The binder covered a surface of the DUF1828 domain-containing protein from Schleiferilactobacillus harbinensis made up of an N-terminal strand, the adjoining sheet and a neighbouring helix.

Target sequence: MQTTFQFSCIDDSHIRFNTPLTAPYGDGITLLITAHDDDRFLVSDQGYTIWNLESRGISMTRSGSARFDQLQKIVHNNYADFDPATLNIFMAGTRAVLPTMINAVLNTVLTVSDFAFSKVFLPE

Starting minibinder, 68 residues: MEIRFRFEITSESRPRLELAREVFEAFIEAAEQSPDSRNPQLREFFRFLLRERDPVRRFLRELLRRAQ

Computed backbone of the complex, before any changes:
Amino acid sequence: MQTTFQFSCIDDSHIRFNTPLTAPYGDGITLLITAHDDDRFLVSDQGYTIWNLESRGISMTRSGSARFDQLQKIVHNNYADFDPATLNIFMAGTRAVLPTMINAVLNTVLTVSDFAFSKVFLPE
Amino acid sequence: MEIRFRFEITSESRPRLELAREVFEAFIEAAEQSPDSRNPQLREFFRFLLRERDPVRRFLRELLRRAQ
Repeated sequence: MQTTFQFSCIDDSHIRFNTPLTAPYGDGITLLITAHDDDRFLVSDQGYTIWNLESRGISMTRSGSARFDQLQKIVHNNYADFDPATLNIFMAGTRAVLPTMINAVLNTVLTVSDFAFSKVFLPE
Repeated sequence: MEIRFRFEITSESRPRLELAREVFEAFIEAAEQSPDSRNPQLREFFRFLLRERDPVRRFLRELLRRAQ
């Protein structure tokens, strides 16, 4: 199988990064990296991970649900953040922390996607 | 699994190219920090990045040399 890793400059402060990684549903995993003037960065999945799951009927964000509890555990365990208003899985930090932020967001997205798939389609 | 690297650069602007280089280097550093990822796709992707980093660095350096 051949996959493509793609780098797109959207503007002076935004890079879109189409990774060769896929969620179990076949969706490609894309990151947005935002640069700010003060050597600050934001790495975000733009909310696509959760939005894609919810568009398929897999609710991850209902307060008090087991799936929401697990989402928050996964986010915490991978040192990422989650914004329920935007559905973003993200991390902010300085340039020095940017590699850690990339790892945190990628591992969170992959783990959430694997968890959601195993609980709905492959419950084994 | 085989991975192909592809740049889609839509601007010859130096600030955009410098941001792209900076983000690419951060991905290389991320791969260096986590060579043994438990996720097989991520492990293969990071190994690919580490293997191909020098050709990509040369490509980006050439783009920056030509940038206005």

All structures and outcomes here came from prediction, not from measurement. The binder's first strand paired with the target's, while its first two helices lay against the sheet and helix. Each design carried two swaps in the parent sequence, meaning the best binder up to that point.

The first design was V23L+Q41I. In helix 1, V23 touched target F7, I15 and I33; in helix 2, Q41 touched target L21 and hydrogen-bonded to the T22 backbone. The swaps were predicted to make binding far worse. No reliable complex emerged, so neither could be singled out, although isoleucine could not have supplied glutamine's side-chain hydrogen bond.

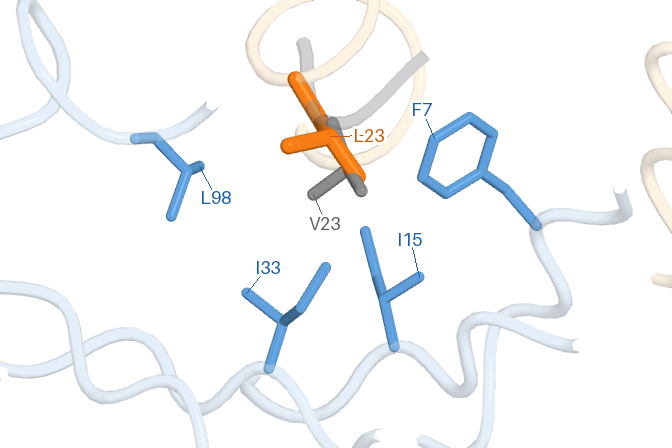
V23L beside target F7, I15, I33 and L98, with the old side chain gray, the new one orange and target residues blue. These views use one predicted model apiece and draw its polar contacts as dashes; only those that persist from model to model count as bonds in the text.

R4M+E8Y changed strand residue R4, which touched target Q2 and paired with T3 and F5, and loop residue E8, which hydrogen-bonded to target Q6 and the F7 backbone. This left predicted binding about as it was, and the parent sequence stayed. M4 kept the pairing and added target T4, while Y8 only grazed the strand. Backbone pairing probably mattered more than the side chain at position 4.

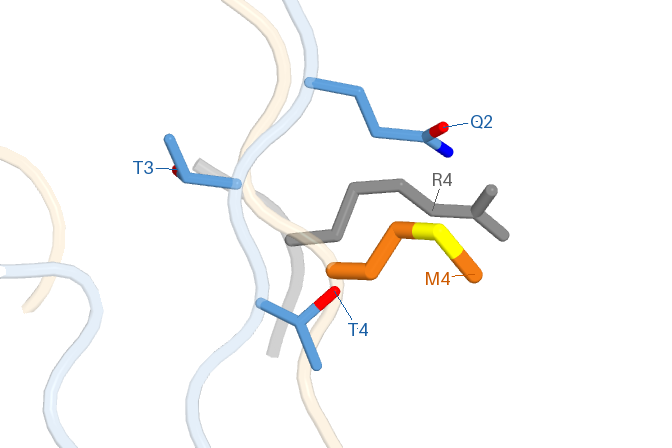
R4M beside target Q2, T3 and T4.

R4K+F27Q altered the same strand position along with F27, which reached from helix 1 to target F17, L31, I33 and I102. Against the parent sequence, the design showed a large loss of predicted affinity. K4 preserved arginine's contacts, but Q27 retained only target F17. A polar amide in that hydrophobic pocket was the likelier cause.

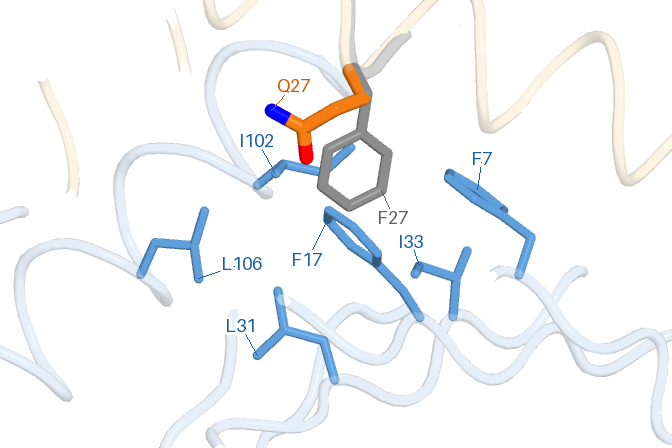
F27Q among target F7, F17, L31, I33, I102 and L106.

In R6A+S13T, R6 sat just past the binder's strand, touching target T4 and pairing with F5 and F7, while S13 in helix 1 brushed target D12. The variant showed better predicted binding and became the parent sequence. A6 touched target Q6 and kept the F7 backbone bond; T13 made no lasting contact. Binder M1, E2 and I3 all gained contact with target F5, suggesting that the strand had settled into a better alignment, though neither swap was tested alone.

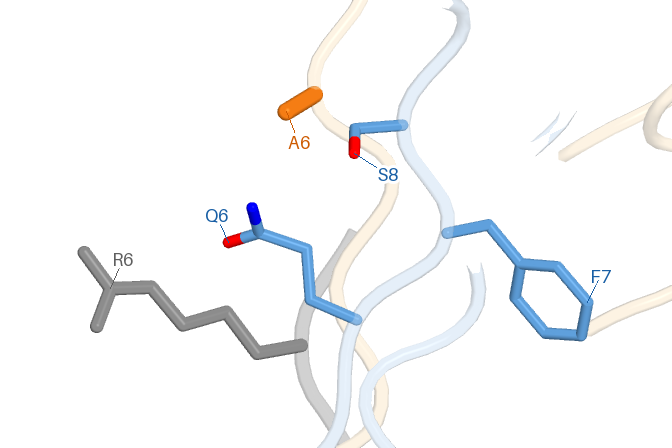
R6A near target Q6, F7 and S8, with the old binder laid onto the new pose.

A6F+A26M enlarged two alanines, A6 beside target Q6 and A26 in helix 1 against target L98 and P99. The computed verdict was impaired binding. Both new residues kept their predecessors' partners, but binder R4 lost its packing against target Q6, as did binder E22 against target R95. The added bulk may have displaced these neighbours.

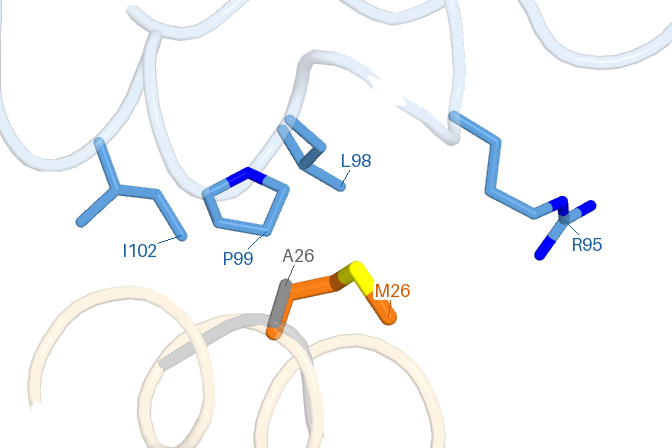
A26M beside target R95, L98, P99 and I102.

A30I+F46E involved both helices. A30 lay against target P99 and I102, its backbone hydrogen-bonded to N103, and F46 also touched target N103. The variant was modelled as a far worse binder than the parent sequence and had no dependable placement. Crowding at position 30 or a charge replacing the ring at 46 could each have been responsible.

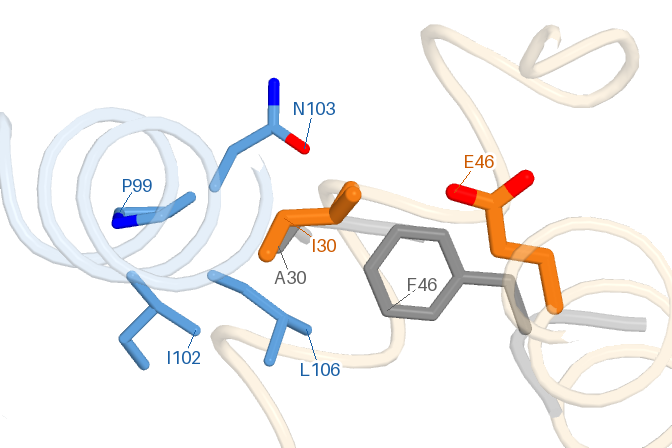
A30I and F46E near target P99, I102, N103 and L106.

I3V+E25D shortened strand residue I3, which rested on target F5 and F7, and helix residue E25, which scarcely reached target R95. The pair made the design bind worse in the prediction. D25 remained peripheral, V3 only skimmed target T3, and binder E2 lost its backbone bonds to target T3 and F5. Isoleucine had probably helped hold the strand in place.

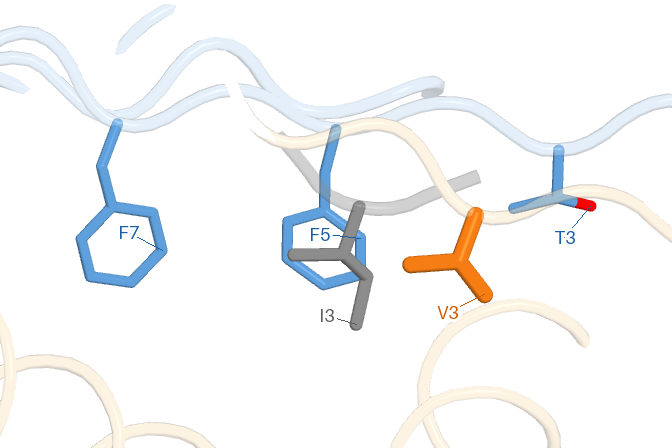
I3V beside target T3, F5 and F7.

Next came E22D+L42V. In helix 1, E22 formed a salt bridge with target R95 but sat near the like-charged D39; in helix 2, L42 touched target L110. The swaps weakened predicted binding. D22 kept the bridge, whereas V42 met target L21 instead. Binder N39 also lost target L110, and binder E29 its bridge to target R95, so either shortening could have loosened the hold on the target helix.

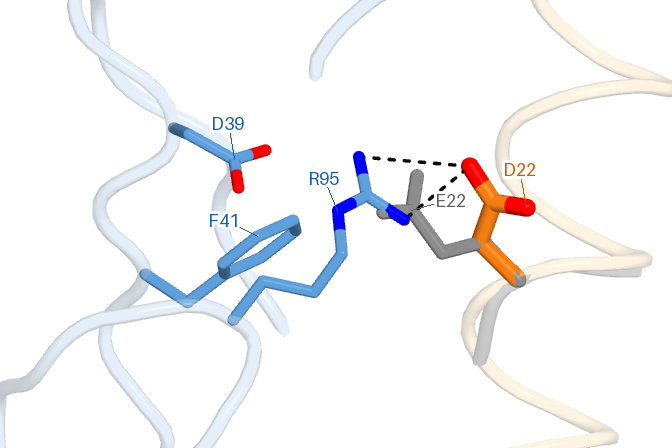
E22D near target D39, F41 and R95.

F27D+N39W replaced F27, then against target F7, F17 and I102, and loop residue N39, against target L110. Relative to the parent sequence, computed affinity fell sharply. The binder could not be placed with confidence. Burying a carboxylate at position 27 was a likely cost, in keeping with the glutamine result, though the tryptophan may have contributed.

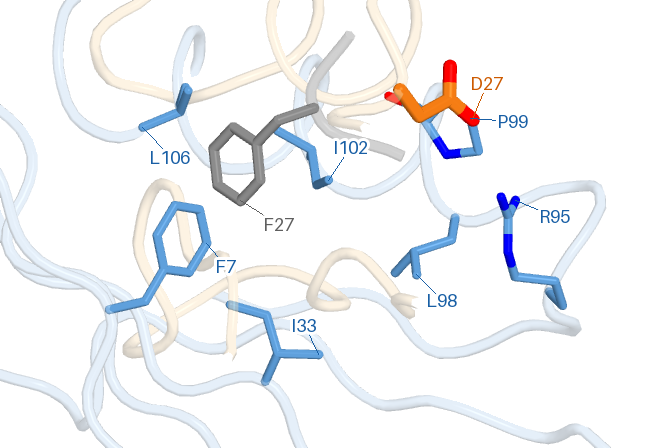
F27D laid onto the earlier pose, among target F7, I33, R95, L98, P99, I102 and L106.

L19F+A26P fell entirely within helix 1, where L19 touched target S13, I15 and A35, and A26 touched target L98 and P99. The variant showed poorer predicted binding. F19 added target D12 and H14, and P26 kept alanine's partners, but binder R16 lost its salt bridge to target D12. The ring may have displaced that bridge, and proline, lacking a backbone NH, may have strained the helix.

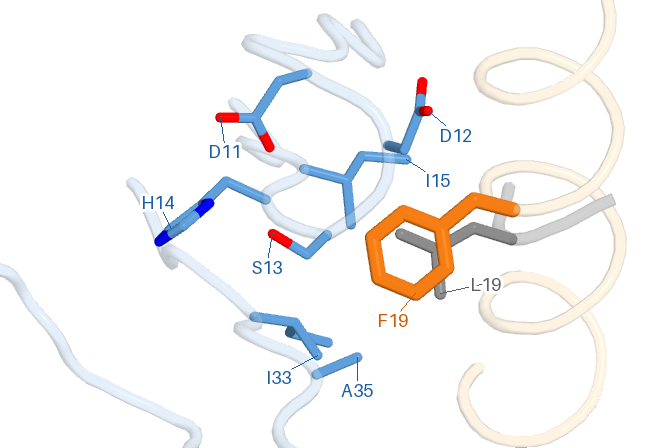
L19F beside target D12, S13, H14, I15 and A35.

L19I+A30E changed that same leucine and the alanine facing target P99 and I102. The predicted verdict for binding was severe impairment. No trustworthy pose remained to inspect. Glutamate plausibly brought too much size and charge to a close nonpolar contact, while the branched isoleucine may have suited the helix less well than leucine.

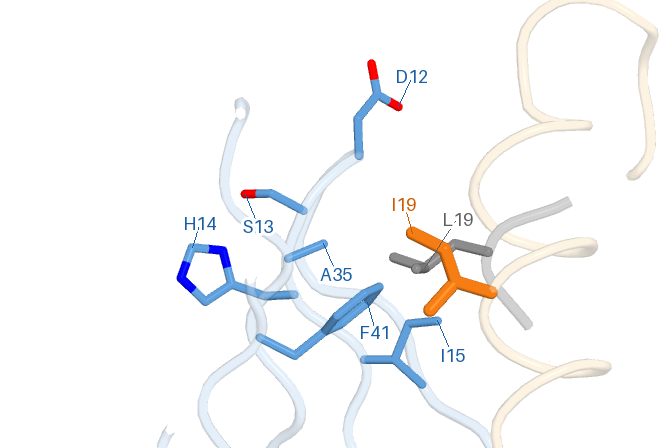
L19I near target S13, I15, A35 and F41.

In V23L+S34F, V23 touched target F7 and I33, and S34, in the loop after helix 1, only brushed target N103. The variant was predicted to be a better binder than the parent sequence and replaced it. L23 reached target I15, F17, I33 and F41, while F34 lay on target T100 and N103. Fuller packing at both sites probably helped. V23L had also appeared in the first design, so that loss more likely reflected Q41I or the different background.

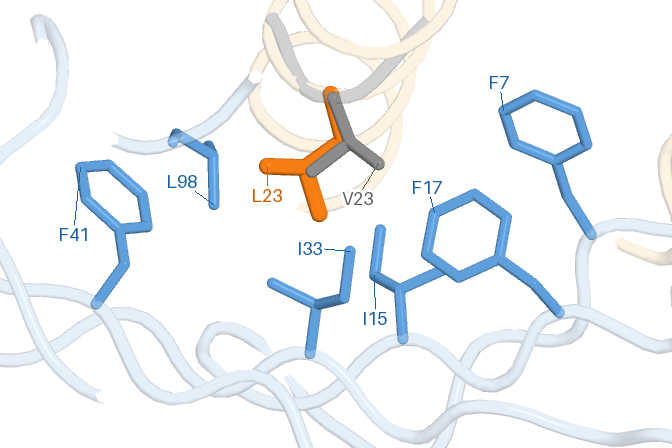
V23L among target F7, I15, F17, I33, F41 and L98.

F7Y+R16P changed binder loop residue F7, which touched target F7, S8, C9 and I15, and R16 in helix 1, which touched target C9 and D11 and formed a salt bridge with D12. These swaps made modelled binding worse. Y7 retained only target F7, and P16 stayed in contact but could form no bridge. Either the reduced ring packing or the missing charge could have explained the loss.

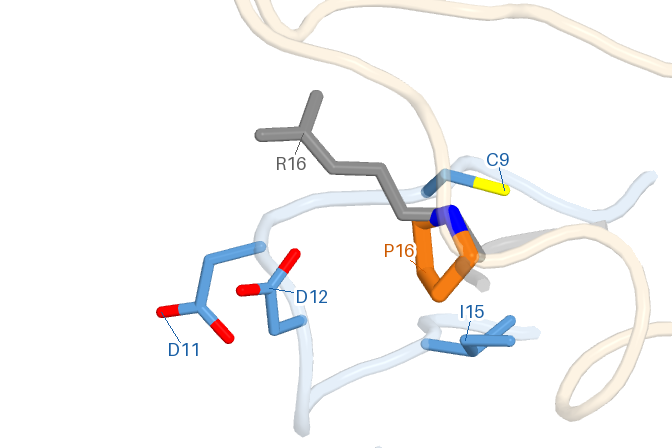
R16P beside target C9, D11, D12 and I15.

In E2D+L42F, strand residue E2 paired with target T3 and F5 and touched T4, while L42 rested against target L106 and L110. The pair greatly weakened predicted binding and yielded no convincing complex. Aspartate's low preference for strands or an oversized ring at position 42 might have been at fault, but no contacts were available to decide.

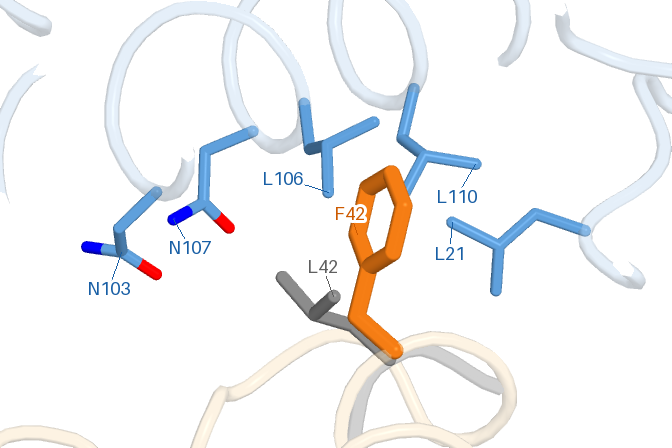
L42F laid onto the earlier pose, near target L21, N103, L106, N107 and L110.

E2A+A6E revisited E2 together with A6, whose backbone bonded to target F7. Compared with the parent sequence, predicted affinity was essentially unchanged, and the swaps were not kept. Both positions retained their backbone bonds; A2 gave up target T4 and E6 picked up target Q6. They appeared to work mainly through the backbone.

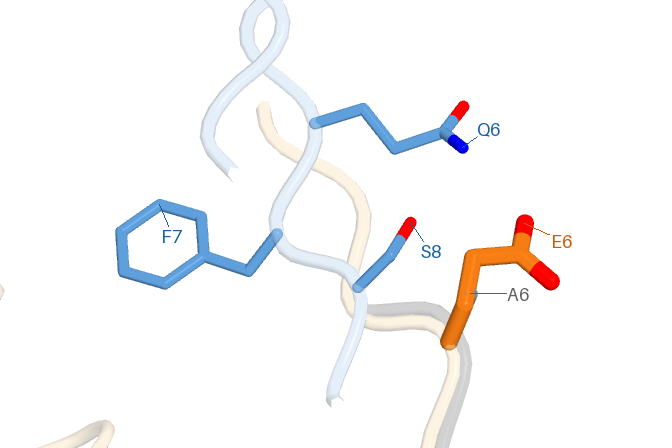
A6E beside target Q6, F7 and S8.

F27A+S37I replaced the ring touching target F5, F17, I33 and I102, and a loop serine that just reached target N107. The variant showed much poorer computed binding. A27 merely grazed target I102, I37 made only glancing contacts, and binder M1 lost target M1, T3 and P20. An emptied hydrophobic pocket was the likeliest explanation.

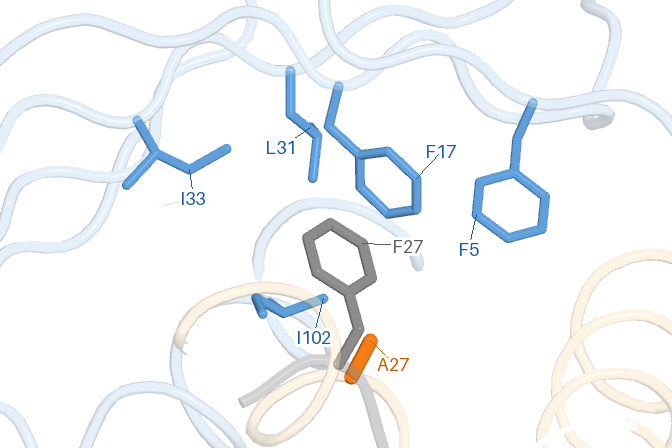
F27A among target F5, F17, L31, I33 and I102.

I3E+F46Y changed I3, which lay on target F5, and F46, by then only loosely against target N103 and L106. The modelled verdict was weaker binding. E3 made a backbone hydrogen bond to target Q6 and Y46 hydrogen-bonded to target N103, but position 3 left target F5 and binder M1 lost its partners. The new polar contacts apparently did not repay the disturbed strand packing.

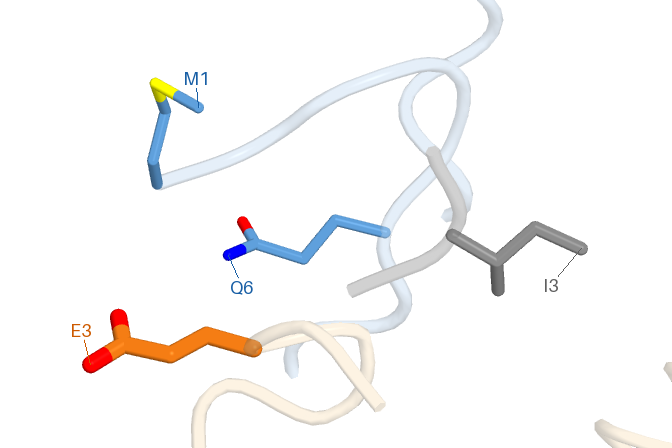
I3E near target M1 and Q6, with the old binder laid onto the new pose.

L23A+A30K altered L23, seated among target I15, F17, I33 and F41, and A30, against target P99 and I102. The design was predicted to be a far worse binder than the parent sequence, and its position on the target was unresolved. Alanine probably underfilled one site while lysine crowded the other, though their effects could not be separated.

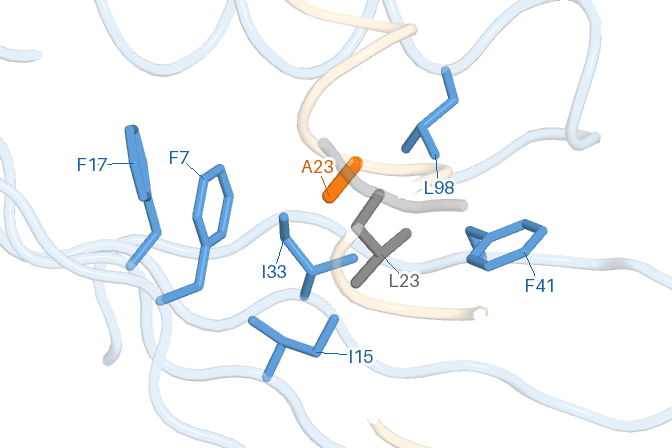
L23A among target F7, I15, F17, I33, F41 and L98.

The best design overall carried R6A+S13T+V23L+S34F. It was predicted to bind far better than the start, with a confidently modelled interface.

Final sequence: MEIRFAFEITSETRPRLELARELFEAFIEAAEQFPDSRNPQLREFFRFLLRERDPVRRFLRELLRRAQ

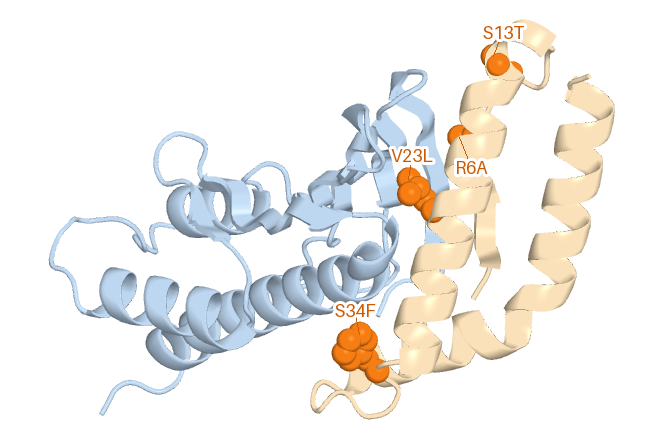
The final complex, with the target pale blue, the binder pale orange and the side chains that differ from the start as orange spheres.

The predictions favored a binder whose first helix filled the hydrophobic groove between the target's sheet and helix. That meant phenylalanine at 27 against target F5, F17, I33 and I102, leucine at 23 against target I15, F17, I33 and F41, and leucine at 19 beside them. Small alanines suited positions 26 and 30, close to the target helix, and the preferred design extended its coverage with a ring at 34.

Along the target's N-terminal strand, they favored backbone pairing through binder positions 2, 4 and 6, where some side-chain variety was tolerated, supported by binder I3 and F7. At the margins, the best design kept salt bridges from R16 to target D12 and from E22 and E29 to target R95, hydrogen bonds from Q41 to target T22, and L42 against target L106 and L110. Because swaps came in pairs, each preference remained an inference. The clearest things to avoid were small or polar residues at 27 and larger ones at 30; weaker evidence argued against proline in helix 1, shrinking or charging position 3, and resizing position 42.